The site considered here, on a fructose-bisphosphatase from Pentapetalae, poses a problem of mixed chemistry. Its helices expose aromatic and aliphatic side chains, while the neighbouring loops mingle nonpolar groups with acidic and basic ones, and a binder has to meet all of these with a single folded surface.

The target sequence is MYGEFVLTQENMQTPKAGKIYAFNEGNYQLWDDNLKKYIDDLKDPGPSGKPYSARYIGSLVGDFHRTLLYGGIYGYPRDKKSKNGKLRLLYECAPMSFIVEQAGGKGSDERQRVLDITPTEIHQRVPLYIGSVEEVEKLEKYLA

The starting design, a 64-residue minibinder, is MSSEEIKIFLEAVFFFMEFEESENWREIKKDTIEILEYLLKKAKNEFVKQIIELMIKEVKEKNQ

Predicted starting complex, target first:
Amino acid sequence: MYGEFVLTQENMQTPKAGKIYAFNEGNYQLWDDNLKKYIDDLKDPGPSGKPYSARYIGSLVGDFHRTLLYGGIYGYPRDKKSKNGKLRLLYECAPMSFIVEQAGGKGSDERQRVLDITPTEIHQRVPLYIGSVEEVEKLEKYLA
Amino acid sequence: MSSEEIKIFLEAVFFFMEFEESENWREIKKDTIEILEYLLKKAKNEFVKQIIELMIKEVKEKNQ
């Protein structure tokens, strides 16, 4: 239940950065080129860079909890089959954004804070990127 | 966003979800609107207010 999860995370602070990414890479070929490049660069940042660790459980709550504790970024992107993503603003994106912001992180739909979205439909879907502020902002620059 | 605002939002989601899943939605419609209107009056965050307003609209417009 989100309520119990919120209570246990009230005093939690997410690191401002972290070299962990959590994306379902089984969907890589469905992603836009700029998202592919973002992920490719995390894996191979050049001779002086340190590659990110991939961690993807495939459980939304589990991947989110790890991201809150250790920092990094979790993403559920839009793609060629799901142009607005599959997560719902009401039931997934907004609750998780409230929690991550309480912990000092960021929740983004790639273009803006999730919590700055003007809701237009009760079941609308949006893409979701949550985690450490620096990691979400890095992704936003690639997807701009 | 305060813990109180998060709680208001989650309560609204809970009651709206119960309405959406109810076979007897006609019987609980009025109570659902009253609860959501009460939560709207308590909400201070703009996103929370906007989503509750959309919930109320959805509940009021359900016909079938």

All structures and binding effects described here are predicted by computation, and none is measured. Each variant is built on the baseline, meaning the best design up to that point, and every replacement is in the binder, which faces the target mainly with its first and third helices.

## Variant 1: E20P/E58F

Here E20P/E58F is examined. Binder E20 hydrogen-bonds to target Y91 and H123, and binder E58 rests against target I122. Predicted binding is greatly diminished, and no reliable bound arrangement emerges. Proline cannot reproduce the hydrogen bonds and probably distorts the first helix, although the added phenylalanine may also contribute.

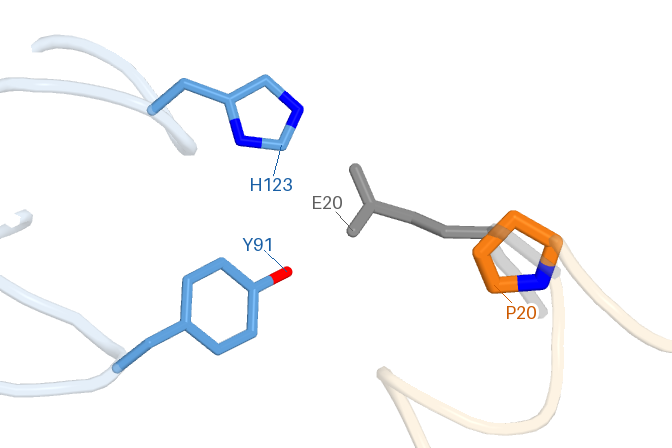
E20P beside target Y91 and H123, with the old side chain in gray, the new one in orange and target residues in blue. In every panel, a dashed line is a polar contact in that particular model; only those that persist from model to model count as bonds in the text.

## Variant 2: S3I/F47Y/L54M/M55P

Binder S3 grazes target E10 and Q102. In the binder's third helix, F47 meets target L89, A94, F98, L115 and P119, L54 lies along the target loop from P119 to I122, and M55 touches target L90. It would seem that S3I/F47Y/L54M/M55P leaves predicted affinity far lower. The binder cannot be placed with confidence. A proline within the helix is a plausible cause, but its effect cannot be separated from the others.

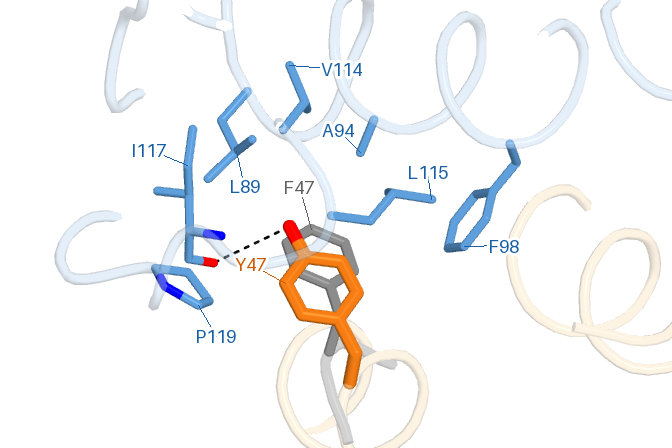
F47Y among target L89, A94, F98, L115 and P119.

## Variant 3: F9Q/V13A

Binder F9 sits among target L90, A94, P95 and F98, and binder V13 leans on target Y91. If F9Q/V13A goes ahead, the baseline is expected to be much the better binder. The variant has no well-defined position on the target, perhaps because a polar amide and a small methyl group cover this nonpolar patch poorly.

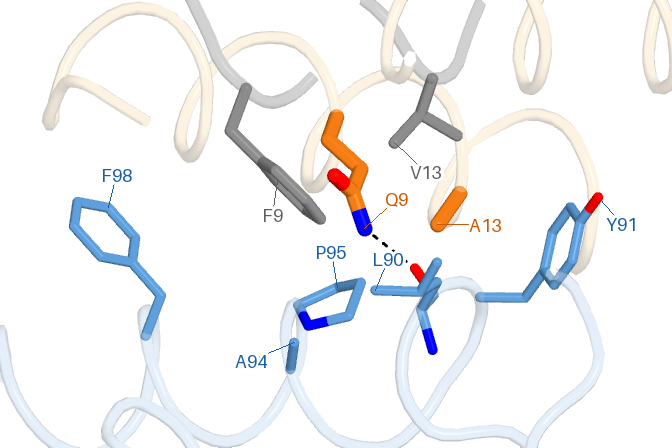
F9Q/V13A with target L90, Y91, A94, P95 and F98.

## Variant 4: I6M/I51F/L54I/E58S

Binder I6 contacts target V6, F98 and Q102, and binder I51 contacts target L90 and P119. Binder L54 follows the target's P119 to I122 loop, where binder E58 meets I122. The I6M/I51F/L54I/E58S replacements severely compromise predicted affinity. No dependable complex results, so crowding of that loop by the new ring or the β-branched isoleucine is only a conjecture.

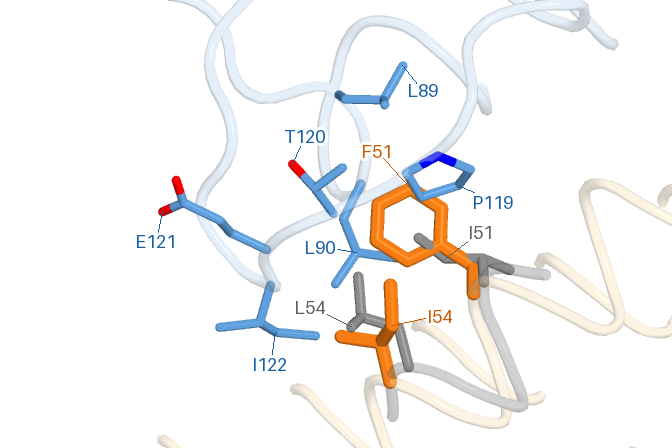
I51F/L54I near target L89, L90 and P119 to I122.

## Variant 5: M17R

Here M17R is examined, replacing a first-helix methionine that lies against target Y91. Modelled binding is enhanced by it, and this variant becomes the baseline. The arginine keeps the Y91 contact but approaches the like charge of target R88. Its long chain and flat cationic head may suit the tyrosine ring well enough to outweigh the repulsion, though the contacts alone do not explain the gain.

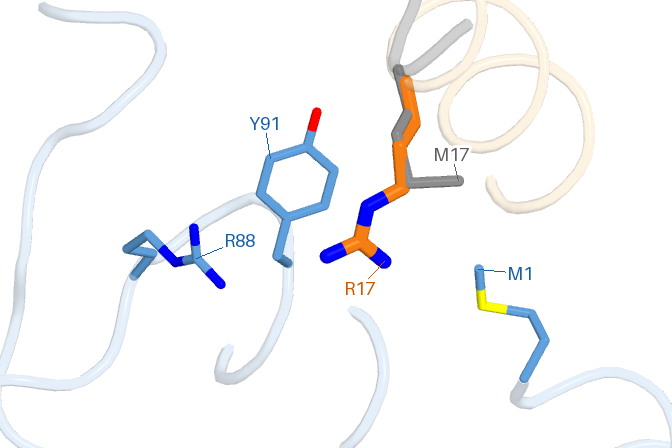
M17R beside target R88 and Y91.

## Variant 6: F47T/M55Q

Binder F47 spans target L89, A94, F98, L115 and P119, while binder M55 touches target L90. It would seem that F47T/M55Q leaves computed affinity much lower, with no credible binding geometry. Threonine is probably too small to fill the space of the ring, and glutamine brings a polar group toward a leucine. Either could be responsible.

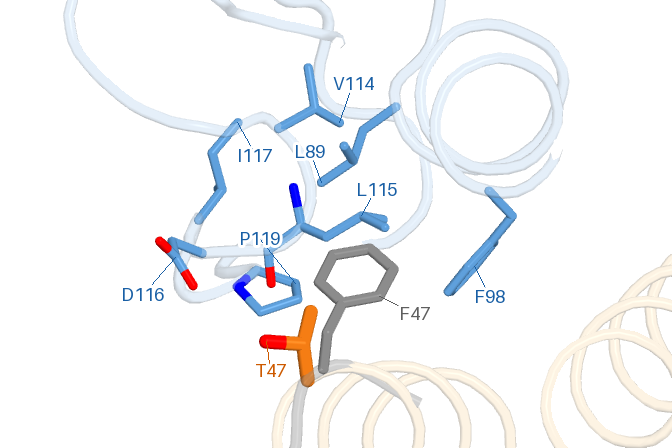
F47T, superimposed on the baseline's bound position, with target L89, F98, L115 and P119.

## Variant 7: S3E/I6G

Early in the binder's first helix, S3 skims target E10 and Q102, and I6 presses against target V6, F98 and Q102. If S3E/I6G goes ahead, the baseline is predicted to be outperformed, so both replacements are carried forward.

Binder E3 now lies near the like charge of target E10, and binder G6 scarcely reaches target F98. Binder M1 gains a backbone hydrogen bond to target Q102 and contact with target L115. Binder L10 shifts from target Y2 to F98, which binder F9 and F47 relinquish. Since neither new residue makes an obviously favorable contact, the gain may come from this end of the binder resettling once the isoleucine is gone.

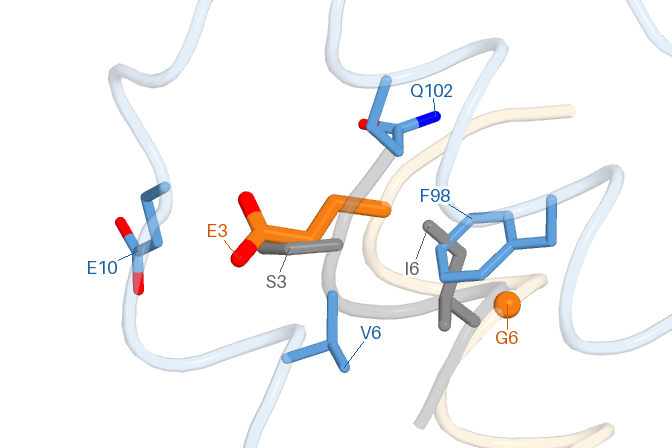
S3E/I6G with target V6, E10, F98 and Q102.

## Variant 8: E20D/M55E

Binder E20 hydrogen-bonds to target Y91 and H123 and also rests on the histidine, while binder M55 now touches target I122. The E20D/M55E pair sharply compromises modelled affinity. Aspartate retains the hydrogen bonds but not the packing, the new glutamate still meets I122, and binder V13 gains target L90. The cost may lie in the shorter reach of aspartate, in placing a charge against isoleucine, or in both.

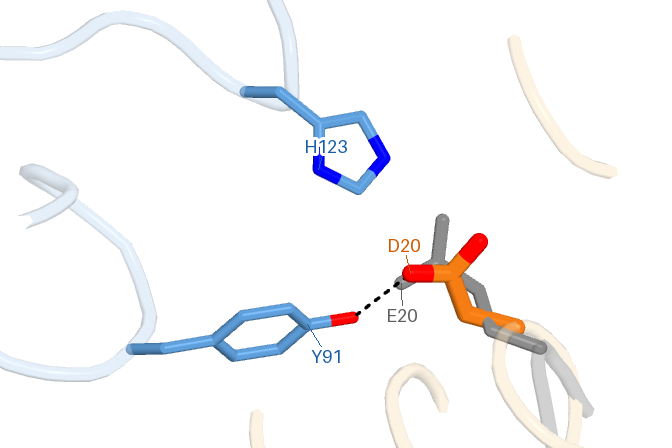
E20D beside target Y91 and H123.

## Variant 9: S2L/L10M/N45M/E58V

Here S2L/L10M/N45M/E58V is examined. In the binder, S2 brushes target F98 and Q102, L10 contacts target P95 and F98, the loop residue N45 has no lasting partner, and E58 meets target I122. Predicted binding is enhanced, and all four replacements enter the baseline.

Binder L2 lies against target F98, E101 and Q102, M10 against target Y2 and P95, M45 against target F98 and L115, and V58 against target I122. Binder F9 recovers target F98, and binder V13 and M55 reach target L90, while binder M1 loses its hold. Fuller nonpolar coverage around F98 is a likely reason, but no single replacement can be credited.

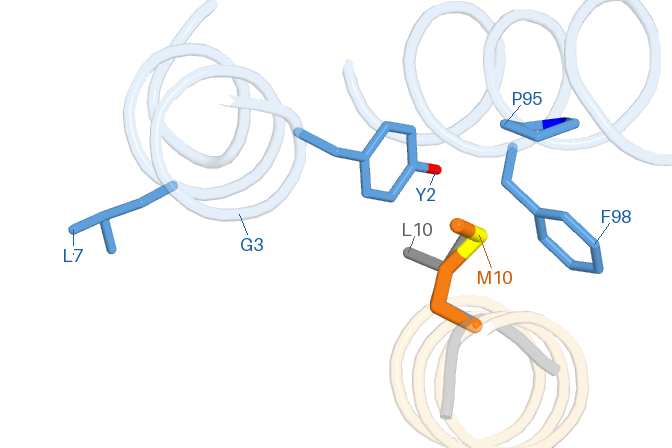
L10M with target Y2, P95 and F98.

## Variant 10: F9W

Binder F9 is surrounded by target L90, A94, P95 and F98. It would seem that F9W leaves expected affinity far lower. Tryptophan keeps these partners except L90, and binder L2, M10 and V13 lose target E101, P95 and L90, respectively. The larger ring appears to disturb the seating of the first helix, suggesting that size matters here as well as nonpolar character.

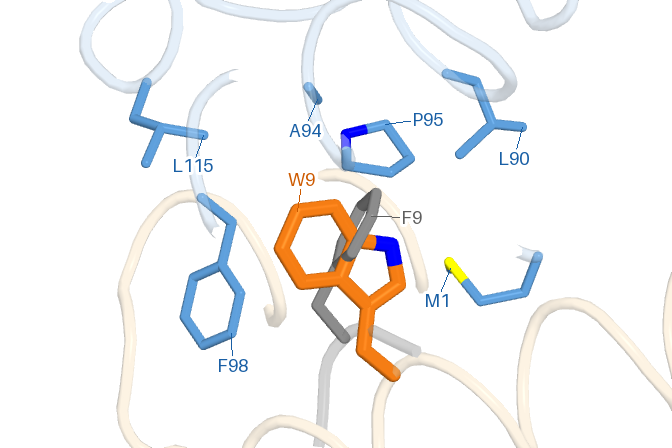
F9W among target L90, A94, P95 and F98.

## Variant 11: M1S/I51A

Binder M1 no longer has a persistent contact, and binder I51 rests on target P119. If M1S/I51A goes ahead, the baseline is expected to be surpassed as a binder, and the pair is therefore retained. The serine stays free, and the alanine only grazes target L90 and P119. Binder F47 gains target P119 and binder L54 gains target T120, while binder V13, F16 and M55 release target L90. A smaller residue at position 51 may let the third helix settle toward the target loop, although this variant does not isolate it.

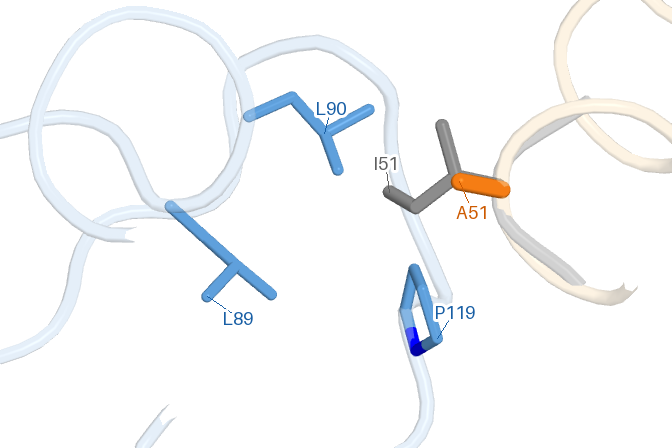
I51A near target L89, L90 and P119.

## Variant 12: V48F/L54Q

Binder V48 makes only glancing contact with target F98, whereas binder L54 runs along target P119 to I122. The V48F/L54Q pair heavily compromises computed affinity. The new ring engages F98, but the glutamine retains only target T120. Binder L2 and F9 lose F98 and L2 also loses target E101, while binder F47 gains target L90 and I117 and binder A51 gains L90. Poorer coverage of the loop and competition for F98 are both plausible causes.

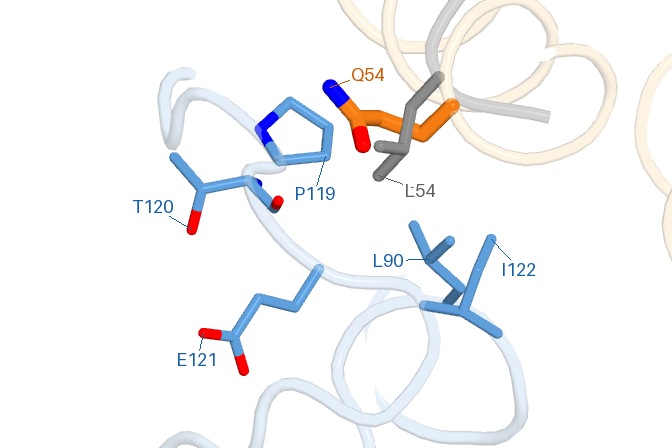
L54Q with target L90 and P119 to I122.

## Variant 13: A51E/M55V

Here A51E/M55V is examined. Binder A51 lightly touches target L90 and P119, as binder M55 does target L90 and I122. Modelled binding is drastically diminished, and the placement of the binder becomes uncertain. A carboxylate is probably costly among these nonpolar groups, and valine may also weaken the helix.

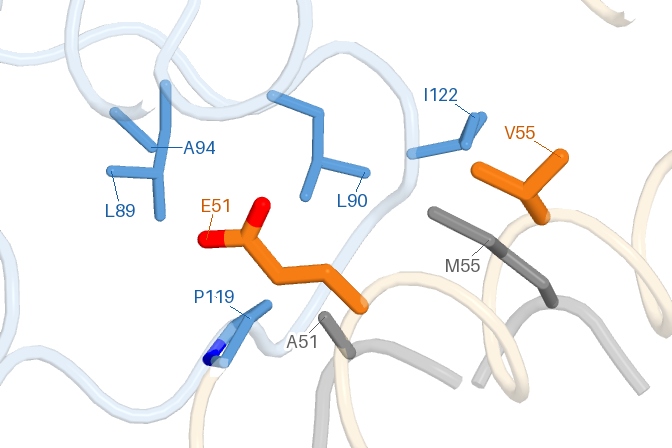
A51E/M55V near target L89, L90, P119 and I122.

## Variant 14: E5K/E20Q

Binder E5 just reaches target F98, and binder E20 hydrogen-bonds to target Y91 and H123. It would seem that E5K/E20Q leaves predicted affinity much lower. The lysine remains peripheral, whereas the glutamine loses the hydrogen bonds and merely brushes target I122 and H123. This points to the loss of the carboxylate at position 20, without excluding an effect of the charge reversal at position 5.

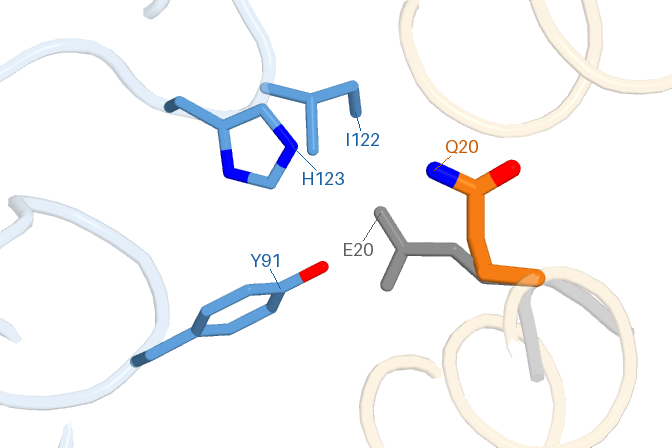
E20Q beside target Y91, I122 and H123.

## Variant 15: L2Y/A51F

Binder L2 contacts target F98, E101 and Q102, and binder A51 sits at the edge of target L90 and P119. If L2Y/A51F goes ahead, the baseline is predicted to remain the better binder. The tyrosine keeps the leucine's partners and adds a hydrogen bond to E101, the phenylalanine meets target L89, L90, P119 and I122, and binder F16 regains L90. However, binder F47 loses P119 and binder L54 loses target T120. Bulk at position 51 may hold the helix away from the loop, at a cost that the added contacts do not repay.

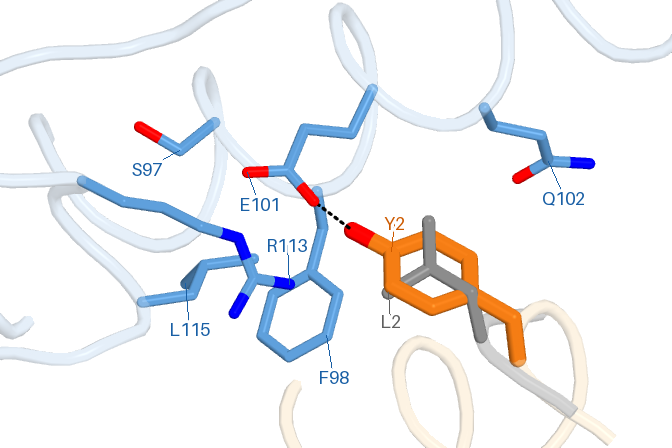
L2Y with target F98, E101 and Q102.

## Variant 16: Q50N/V58S

Binder Q50 lies against target P119, and binder V58 against target I122. The Q50N/V58S pair largely spares predicted affinity, and the baseline is kept. Asparagine only skims target T118 and P119, serine still reaches I122, and binder M10 loses target Y2. Both positions seem to tolerate a smaller polar residue.

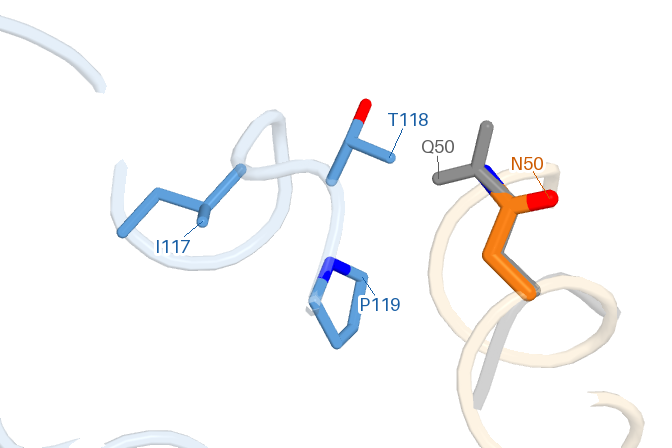
Q50N beside target I117, T118 and P119.

## Variant 17: G6A/Q50N

Here G6A/Q50N is examined, with binder G6 hardly reaching target F98 and binder Q50 resting on target P119. Computed binding is essentially unaffected, and neither replacement is adopted. Alanine makes firmer contact with F98, while asparagine makes only faint contact with target T118 and P119. The effects may each be small, or they may cancel.

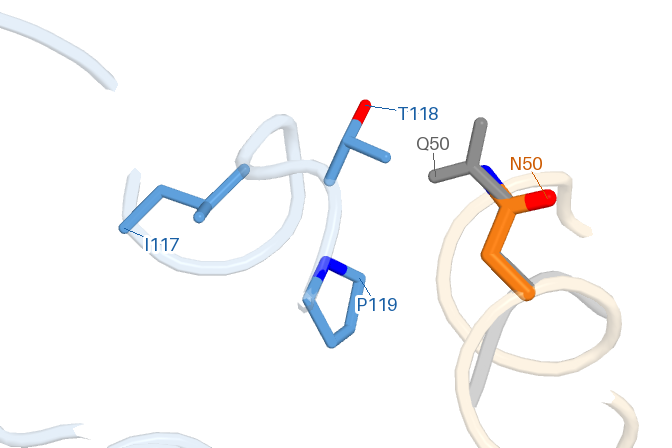
Q50N with target I117, T118 and P119.

## The resulting design

The best design overall is variant 11, which carries M1S/S2L/S3E/I6G/L10M/M17R/N45M/I51A/E58V relative to the start. It is predicted to bind far better than the starting design, and its interface is modelled with confidence.

Its sequence is SLEEEGKIFMEAVFFFREFEESENWREIKKDTIEILEYLLKKAKMEFVKQAIELMIKVVKEKNQ

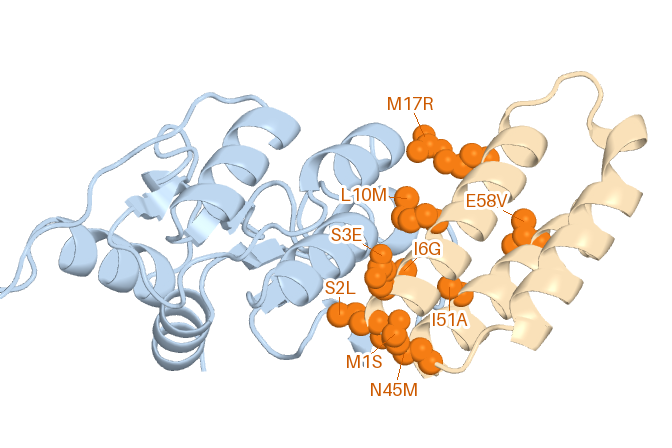
The final complex, with the target in pale blue, the binder in pale orange and side chains that differ from the start as orange spheres.

The predictions favor a closely fitted nonpolar face with a polar anchor. Binder F9 covers target L90, A94, P95 and F98, binder F47 bridges the target's helical surface and P119, and binder L54 follows the target loop through I122. Phenylalanine suits the first two positions and leucine the third. The anchor is a glutamate at binder position 20, hydrogen-bonded to target Y91 and H123. Around this core, arginine is preferred to methionine at position 17, and nonpolar residues at positions 2, 10 and 45 accompany better predicted binding. So do small residues at positions 6 and 51, while positions 50 and 58 appear more permissive.

The predictions argue against proline in the binding helices, tryptophan at position 9, bulk or charge at position 51, shortening or neutralizing E20, and polar replacements at positions 9, 47, 54 and 55. Apart from M17R and F9W, these preferences are inferred from combined replacements. Taken together, they favor side chains sized to let both helices lie well against the target, even where a larger residue would make more contacts of its own.